# Nanobody mutants against a DUF2283 domain-containing protein

Target, DUF2283 domain-containing protein from *Methanobacterium*, numbered sequentially: MDVGMLTVQYLNGKEESFDISSSEVDQIKVMEDRMVISFNKDPSTRRNRCKVIITSNLSSYEISPCDLEGLISSFK

Starting nanobody, also numbered sequentially along the chain: QVKLEESGGGLVQAGGSLRLSCAASERSLIDYNMAWFRQAPGAEREFVAVIFWGSGNTYYADSVKGRFTISRDNAKVTVYLQMNNLKREDTAVYFCAVSRRGRSYQPPDSYDYWGQGTQVTVSS

Structure prediction before any mutation:
């Protein structure tokens, strides 16, 4: 399925939302202290971007649908 | 150098419909996500809708969900906003904006280029 959304809620009340479908995102790594989102390359510039979210700044985050395999690593 | 030109604004009665268009001047914008924002007098610029280039996914502000539809024509590098069941609170200047992937889609700060705006006025 090529659908996916990540919403993060910051402790300061701000909210950000990202399209994390496989057409947009190469990989999501969830570490103890951060989330790293690696986006696919833009064809016109041949560059990609990573977004780093420091999880201690969040009150919550939500990924939907939850069954996005291969985009989210388990924290263990 | 890069220009976004909105059109289709105007005066409409409540319950009516309008269709906004925004054409990009450069084909180099073809792989940008395209969005609509609006600003009423004295208010901050508000997210309305976005359509993603890669996924084709669309997202809407809660206030317009079910009434507005965003779409794009990649051949013309043009984004549209179909606005149905218009209400007085939809009165605003509407701006198109474009952004590279990798950013949140709600904040105006995520967007690289902006149009000049087109006025939409909904009368009672």
């Amino acid at each position: 399925m090529d659908v996916g959304m990540l919403t993060v809620q910051y402790l300061n009340g701000k909210e950000e939302s990202f399209d994390i479908s496989s057409s947009e995102v190469d990989q999501i790594k969830v570490m103890e202290d951060r989330m790293v989102i690696s986006f696919n390359k833009d064809p016109s510039t041949r560059r990609n971007r990573c977004k780093v979210i420091i999880t201690s700044n969040l009150s919550s985050y939500e990924i939907s649908p939850c069954d996005l395999e291969g985009l989210i690593s388990s924290f263990k | 150098q890069v220009k976004l030109e909105e059109s289709g604004g105007g005066l409409v009665q409540a319950g009516g419909s309008l269709r906004l268009s925004c054409a990009a001047s450069e084909r180099s914008l073809i792989d940008y996500n395209m969005a609509w924002f609006r600003q009423a007098p004295g208010a901050e610029r508000e997210f309305v809708a976005v359509i993603f280039w890669g996924s084709g996914n669309t997202y809407y502000a809660d206030s317009v969900k079910g009434r507005f539809t965003i779409s794009r024509d990649n051949a013309k590098v043009t984004v549209y906003l179909q606005m149905n069941n218009l209400k007085r609170e939809d009165t605003a200047v509407y701006f198109c904006a474009v952004s590279r992937r990798g950013r949140s889609y709600q904040p105006p700060d995520s967007y690289d280029y902006w149009g000049q705006g087109t006025q939409v006025t909904v009368s009672s």

Every structure, contact and ranking described here is computed, and no experiment stands behind any of them.

## CDR2 at D19 and E24

The first mutant carries two CDR2 edits, F52Y and Y59S. Its predicted affinity falls sharply, and the starting design stays the reference. In the reference, F52 packs against target D19 and E24, while Y59 packs on M5 and D19 and hydrogen-bonds to D19. With both edits in place, the model finds no reliable placement for the binder, so there are no new contacts to compare. Serine is much smaller than tyrosine and probably gives up packing at M5, but the two edits can't be separated.

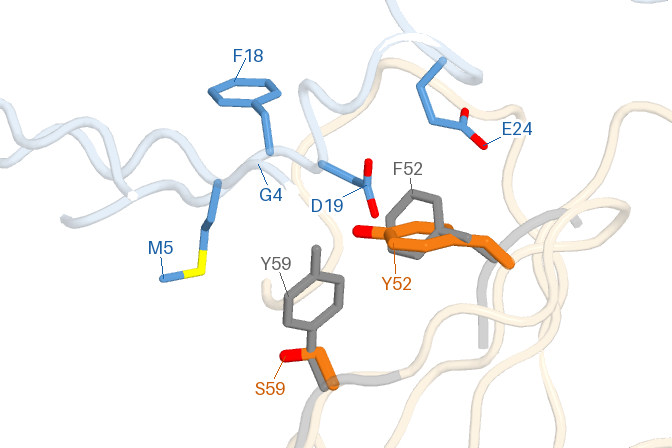
F52Y and Y59S laid onto the earlier pose, with old side chains gray, new ones orange and target residues G4, M5, F18, D19 and E24 blue. These views use one predicted model apiece and draw its polar contacts as dashes; only those that persist from model to model count as bonds in the text.

## CDR3 along E15 to F18 and at R49

The next mutant has a single CDR3 edit, Q106N. It comes out ahead in the prediction and becomes the reference. Q106 hydrogen-bonds to both the side chain and the backbone of target S17. N106 keeps both bonds and also packs on E16 and S17, which suggests that the shorter amide suits this spot. Nearby, S104 gains a hydrogen bond to E16. The gain has a cost: G54 and S55 lose their backbone hydrogen bonds to E24, and R101 no longer packs there.

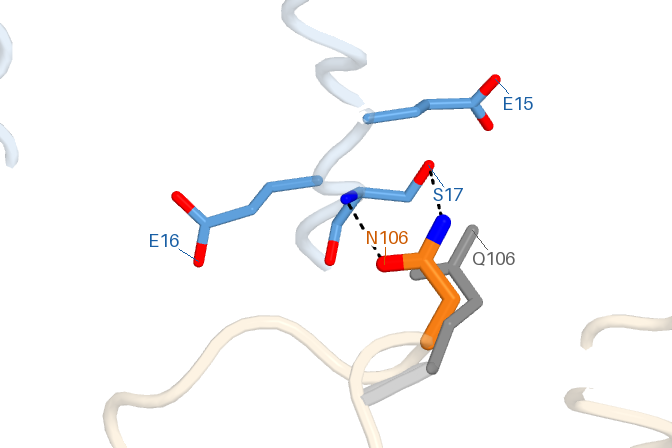
Q106N beside target residues E15, E16 and S17.

R103P and Y105D, both in CDR3, come next. This mutant falls far behind in the prediction, and the reference is unchanged. R103 sits near target R49, a pairing of like charges, while Y105 packs on S17 and F18 and shares a backbone-to-backbone hydrogen bond with S17. The edited binder has no dependable modelled position. Aspartate probably fits poorly because it puts a charge where an aromatic ring had packed on F18, though the proline may contribute.

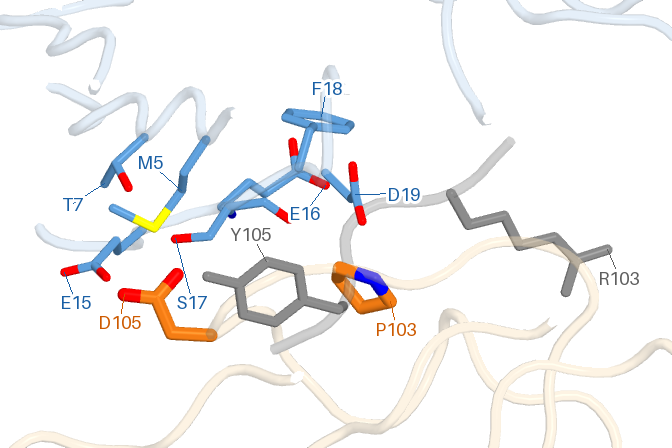
R103P and Y105D laid onto the earlier pose, with target residues M5, T7, E15, E16, S17, F18 and D19.

The following mutant tests G102A alone, in the middle of CDR3. Predicted affinity is far lower, so the edit is dropped. G102 touches the target through a backbone hydrogen bond to R49, and with alanine the modelled pose is lost. Alanine adds only a methyl group, so a lack of spare room is a plausible reason, but the contacts don't prove it.

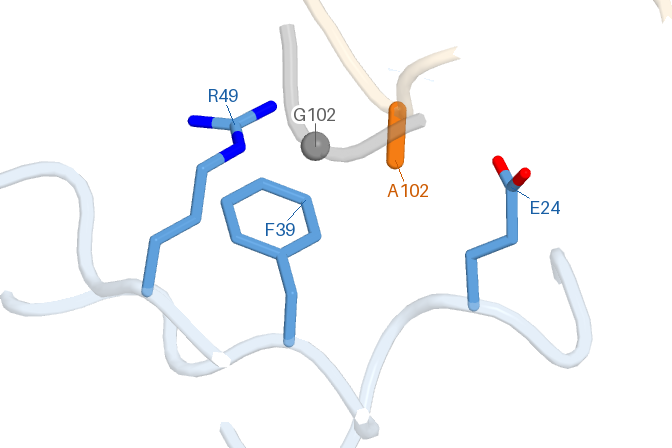
G102A beside target residues E24, F39 and R49.

R100S and S104K then change two more CDR3 positions. The prediction puts this mutant far behind, and the reference stands. R100 hydrogen-bonds to target S44 and packs on T45; S104 hydrogen-bonds to E16 and packs on E16 and F18. Neither replacement can be placed with confidence. Serine is too short to cover what arginine covers, while lysine brings bulk and charge to a spot held by a small side chain. Either could be to blame.

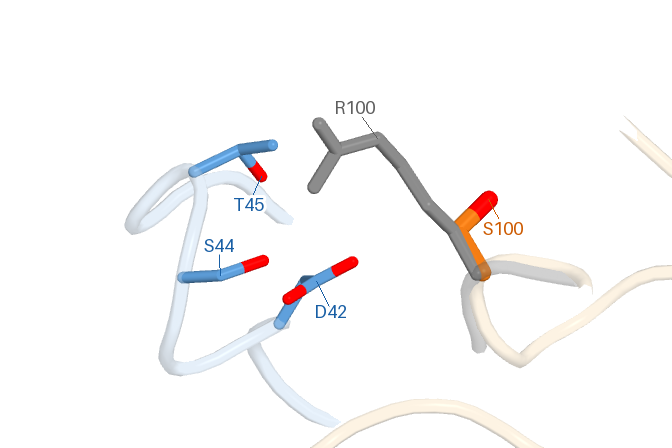
R100S laid onto the earlier pose, with target residues D42, S44 and T45.

Position 106 is edited again, this time as N106P. Predicted affinity drops steeply, and N106 is kept. Asparagine had bonded to the side chain and backbone of target S17 while packing on E16 and S17. The proline mutant yields no trustworthy pose. Proline's side chain cannot form hydrogen bonds, which probably accounts for at least part of the loss.

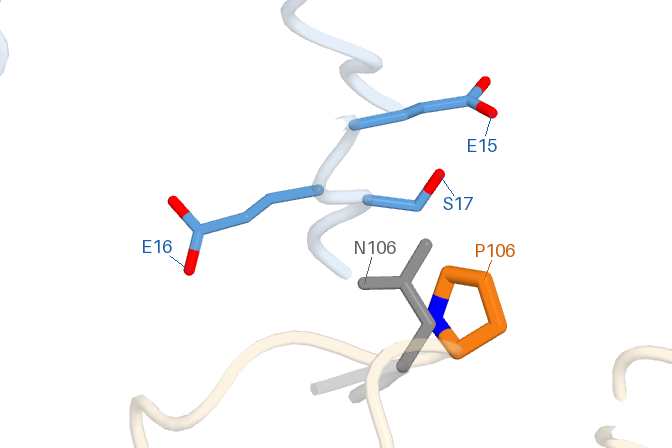
N106P beside target residues E15, E16 and S17.

G102H returns to the middle of CDR3. This mutant comes out behind, though less severely than G102A, and the reference holds. H102 packs on target F39, but the backbone hydrogen bond to R49 disappears. So do the packing of D31 on P43, the bond from R100 to S44 and the bond from R101 to the backbone of S23. A larger side chain here seems to gain one contact at the expense of several neighbors.

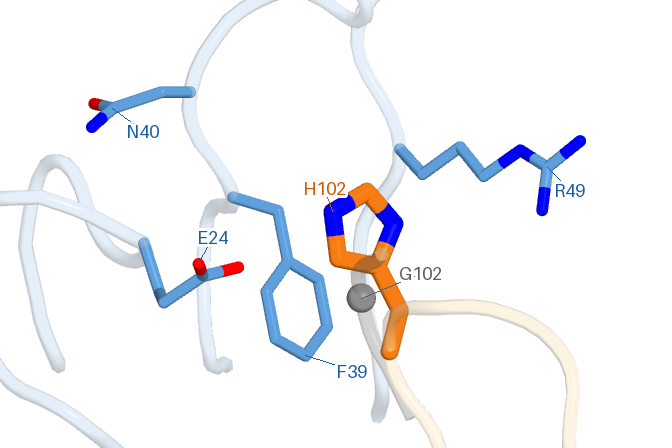
G102H beside target residues E24, F39, N40 and R49.

## CDR1 at P43, and CDR3 from 102 to 105

The edit D31W is in CDR1. Predicted affinity rises, and W31 is carried forward. D31 already packs on target P43, and W31 does the same with a much larger aromatic surface, a likely advantage against proline. The edit also removes a negative charge that lay close to D42 in the starting design. R101 now packs on E24 and D42, while R100 loses its hydrogen bond to S44.

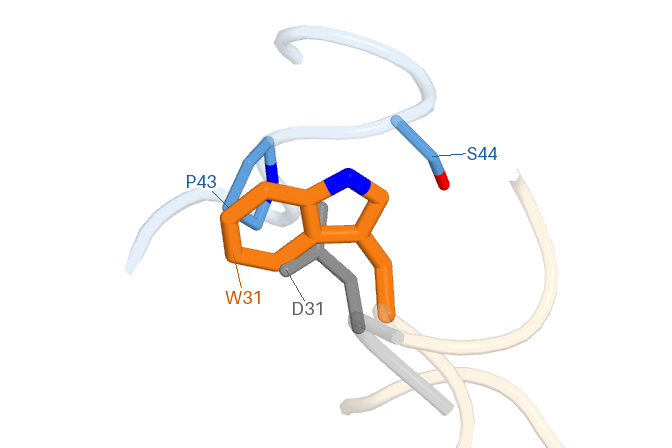
D31W beside target residues P43 and S44.

G102A is tried once more, now alongside W31. Again the predicted affinity is far lower, and glycine stays. In this reference G102 makes only slight contact with target F39 and R49, so little is visibly at stake, yet the modelled pose is lost as before. The contacts alone don't explain so large an effect; tight space remains the simplest guess.

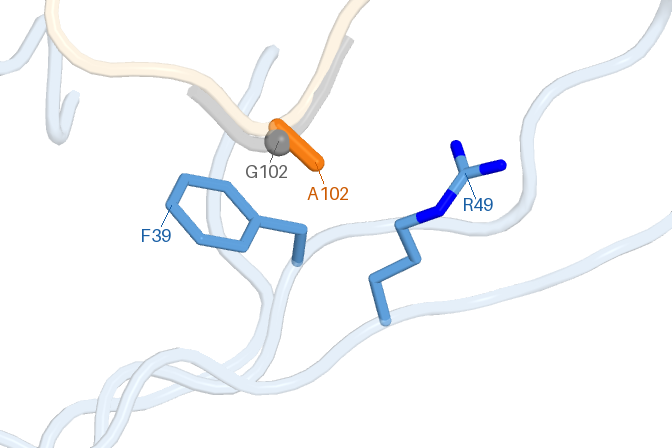
G102A beside target residues F39 and R49.

S104A and Y105F are paired in the next mutant. It comes out ahead in the prediction, and both edits join the reference. A104 gives up the hydrogen bond to target E16 but still packs on E16 and F18. F105 keeps the backbone bond to S17 and the packing on S17 and F18, and adds M5. Nearby, N106 gains a hydrogen bond to E15. Less polar side chains probably suit the surface around M5 and F18, though the pair was not split.

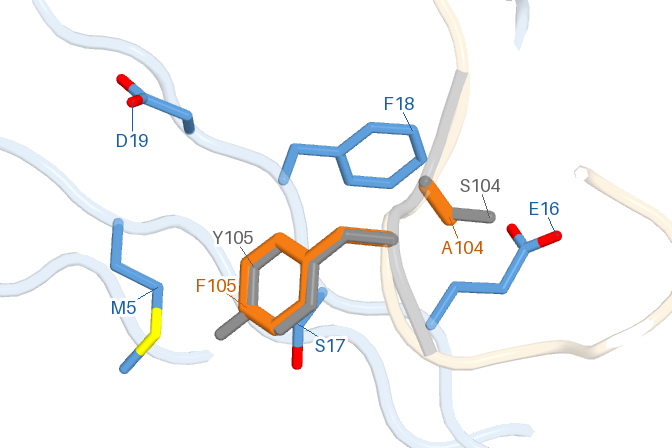
S104A and Y105F beside target residues M5, E16, S17, F18 and D19.

## CDR2 and CDR3 around E24, D42 and E15

S55R in CDR2 is combined with R101L in CDR3. The mutant is behind in the prediction, and the reference remains. S55 had hydrogen-bonded to target D19 and made a backbone bond to E24; R55 instead forms a salt bridge with D2 and packs on S23. R101 had a salt bridge with E24, bonds to the backbone of S23 and K41, and packing on E24, N40 and D42. L101 only packs on D42 and P43. Leucine cannot replace the arginine's charge, a probable part of the loss, but S55R may share in it.

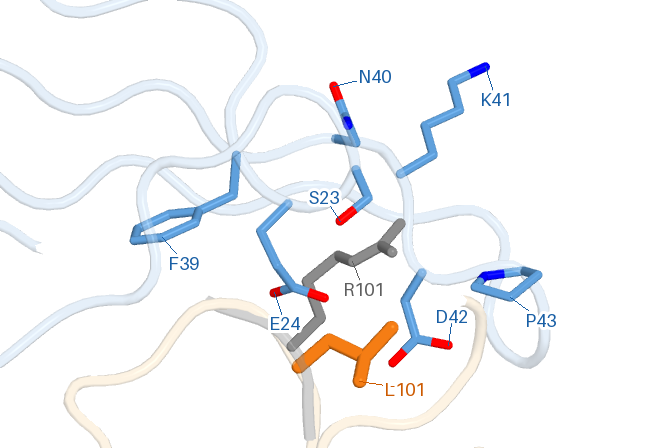
R101L beside target residues S23, E24, F39, N40, K41, D42 and P43.

R100W and G102F put two large aromatic residues into CDR3. Predicted affinity falls sharply, and neither edit is kept. R100 packs on target T45, and G102 only grazes F39. The altered loop has no convincing modelled placement. Crowding is a reasonable inference, but which ring causes it is unknown.

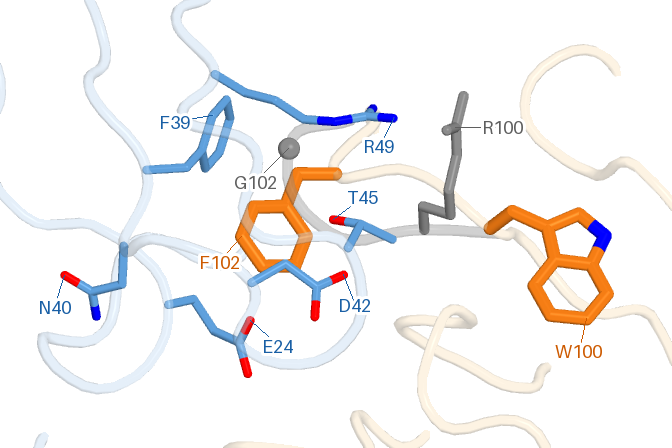
R100W and G102F beside target residues E24, F39, N40, D42, T45 and R49.

N106K is the third edit tried at position 106. It lands far behind in the prediction, leaving N106 in place. K106 forms a salt bridge with target E15, but the hydrogen bonds to S17 and the packing on E16 and S17 are gone. N57, in CDR2, also loses its bond to the backbone of D2. One attractive charge pair apparently doesn't make up for the smaller polar contacts it replaces.

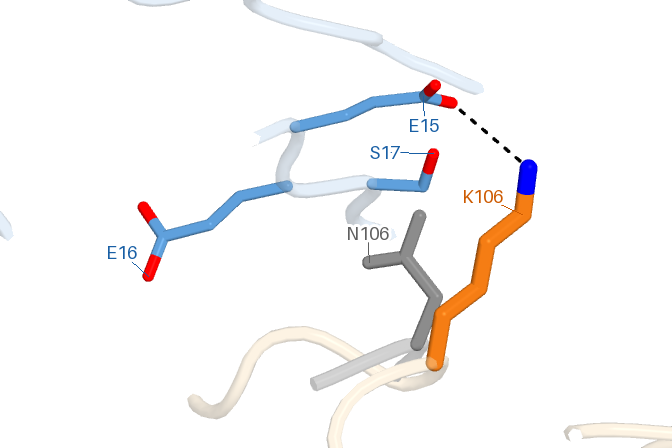
N106K beside target residues E15, E16 and S17.

## CDR3 facing R49, with its neighbors

S99A and R103H are made together in CDR3. Predicted affinity is higher, and the pair enters the reference. Position 99 has no steady contact with the target before or after the edit. At 103, an arginine close to target R49 gives way to a histidine that packs on R49. Easing the repulsion between like charges is a likely benefit, although S99A was not tested separately.

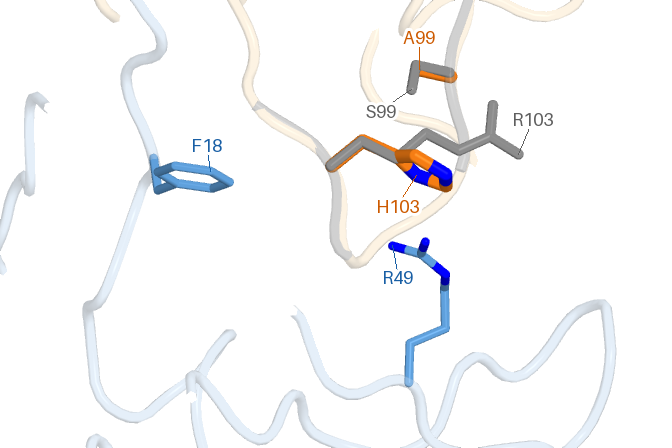
S99A and R103H beside target residues F18 and R49.

R101N and H103F follow. The mutant comes out far behind, and the reference does not change. F103 still packs on target R49, as H103 did. N101, however, keeps only a hydrogen bond to E24, losing the salt bridge, the bonds to the backbone of S23 and K41, and the packing. S55 also loses its bond to D19. The shorter, uncharged asparagine looks like the larger problem, but F103 isn't cleared.

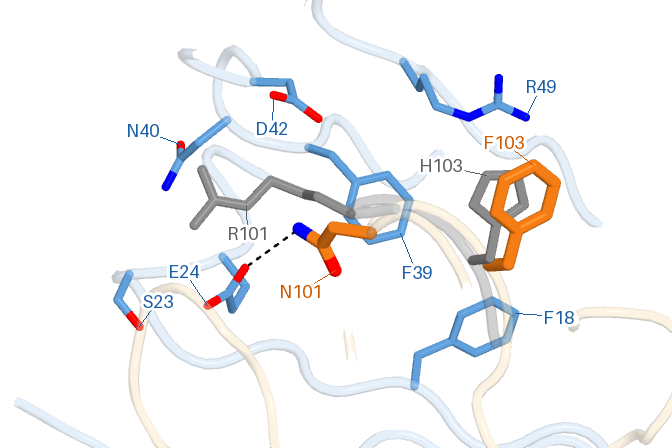
R101N and H103F beside target residues F18, S23, E24, F39, N40, D42 and R49.

S55N in CDR2 is joined with G102W in CDR3. The predicted affinity is much lower, and both edits are set aside. N55 hydrogen-bonds to target D19, S21 and S23 but loses the backbone bond to E24. W102 packs on F39, D42 and R49, while its own backbone bond to R49 vanishes. R100, R101 and H103 each lose a contact as well. The tryptophan's bulk may be displacing its neighbors, though the two edits are confounded.

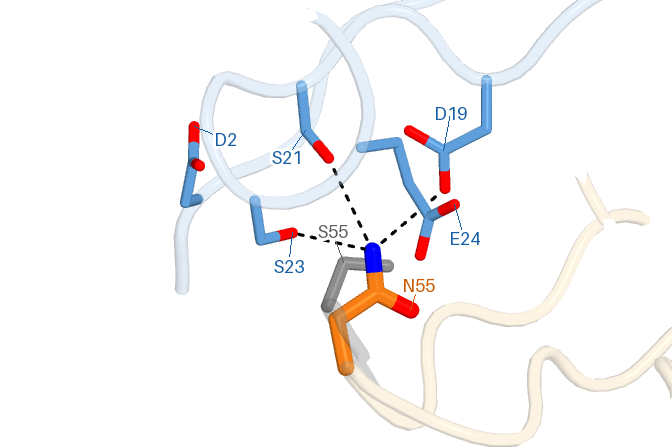
S55N beside target residues D2, D19, S21, S23 and E24.

## CDR2 and R101

F52R in CDR2 is made with P107I at the end of the CDR3 contact region. This mutant ranks far behind in the prediction, and the reference is retained. F52 packs on target D19 and E24, and P107 has only glancing contact with E15 and E16. Arginine might be expected to attract those acidic residues, yet no credible pose emerges. The contacts don't say why, or which edit matters more.

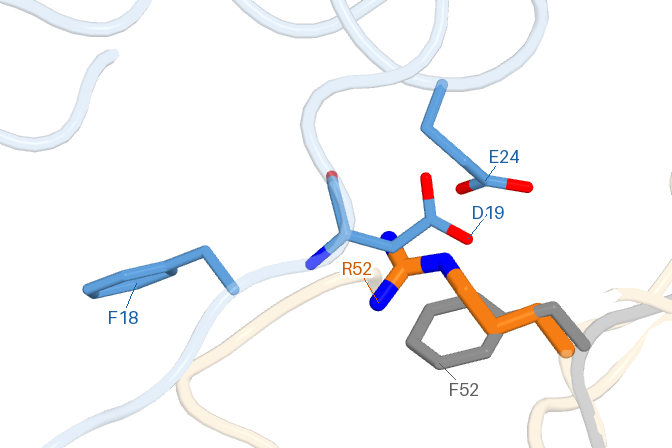
F52R laid onto the earlier pose, with target residues F18, D19 and E24.

R101H changes one CDR3 residue on its own. It comes out behind, and arginine stays. H101 still packs on target E24, N40 and D42, and hydrogen-bonds to E24 and to the backbone of E24 and N40. What disappears is the salt bridge with E24, along with the bonds to the backbone of S23 and K41. Arginine's longer, firmly charged side chain probably serves this acidic patch better.

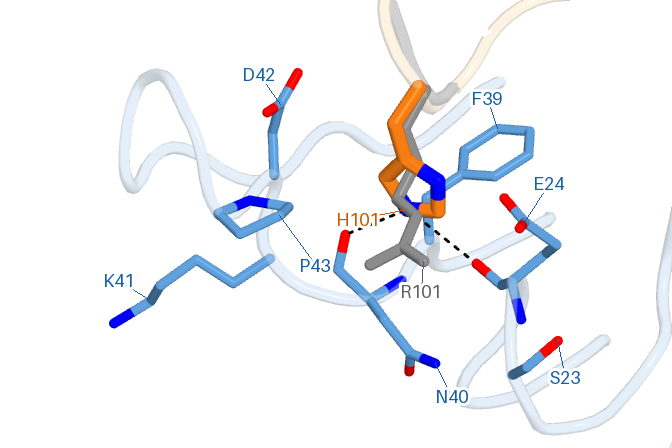
R101H beside target residues S23, E24, F39, N40, K41, D42 and P43.

Y59L in CDR2 is paired with R101P in CDR3. Predicted affinity falls steeply, and the reference stands. L59 packs on target V3 and D19 but loses the hydrogen bonds to D19 and the G4 backbone, and the packing on M5. P101 makes only faint contact with E24, D42 and P43. R100 gains a salt bridge with D42, yet S55 and N57 lose bonds. Both edits remove polar groups that had been in use, so the blame can't be divided.

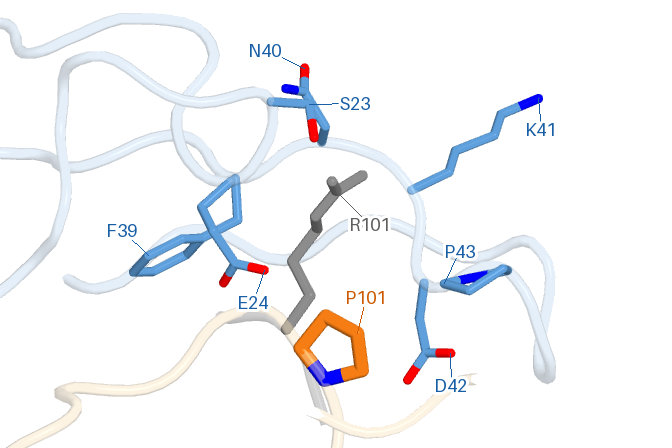
R101P beside target residues S23, E24, F39, N40, K41, D42 and P43.

## The overall best design

The best design is the reference formed when S99A and R103H were added. It differs from the start by D31W, S99A, R103H, S104A, Y105F and Q106N, and its predicted affinity is far higher than that of the starting design.

Final nanobody: QVKLEESGGGLVQAGGSLRLSCAASERSLIWYNMAWFRQAPGAEREFVAVIFWGSGNTYYADSVKGRFTISRDNAKVTVYLQMNNLKREDTAVYFCAVARRGHAFNPPDSYDYWGQGTQVTVSS

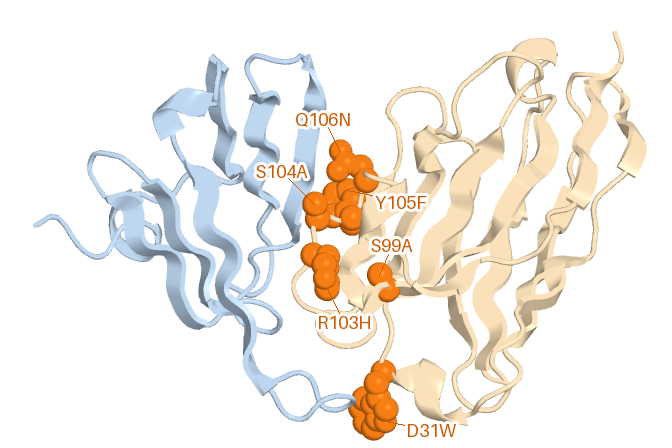
The whole final complex, with the target pale blue, the binder pale orange and the side chains that differ from the start shown as orange spheres.

## What this target wants from a binder

The predictions favor a long, positively charged side chain at 101, facing target E24 and D42. Histidine alone is worse there, and leucine, asparagine and proline each appear in losing pairs. They favor glycine at 102: alanine and histidine lose on their own, and phenylalanine and tryptophan lose in company. At 106 they favor asparagine, a compact polar residue that bonds to S17; glutamine, proline and lysine all do worse as single edits.

A broad aromatic at 31 suits P43. Phenylalanine at 105, against M5 and F18, and a small residue at 104 are favored as a pair, while histidine rather than arginine near R49 is supported only together with S99A. In CDR2, F52, S55 and Y59 are best left alone on present evidence, though every edit there was made alongside another.

The main things to avoid are bulk at 102, loss of charge at 101, and trading the S17 contacts for a salt bridge to E15. A new contact is no guarantee of a better prediction: several mutants gain one and still fall behind.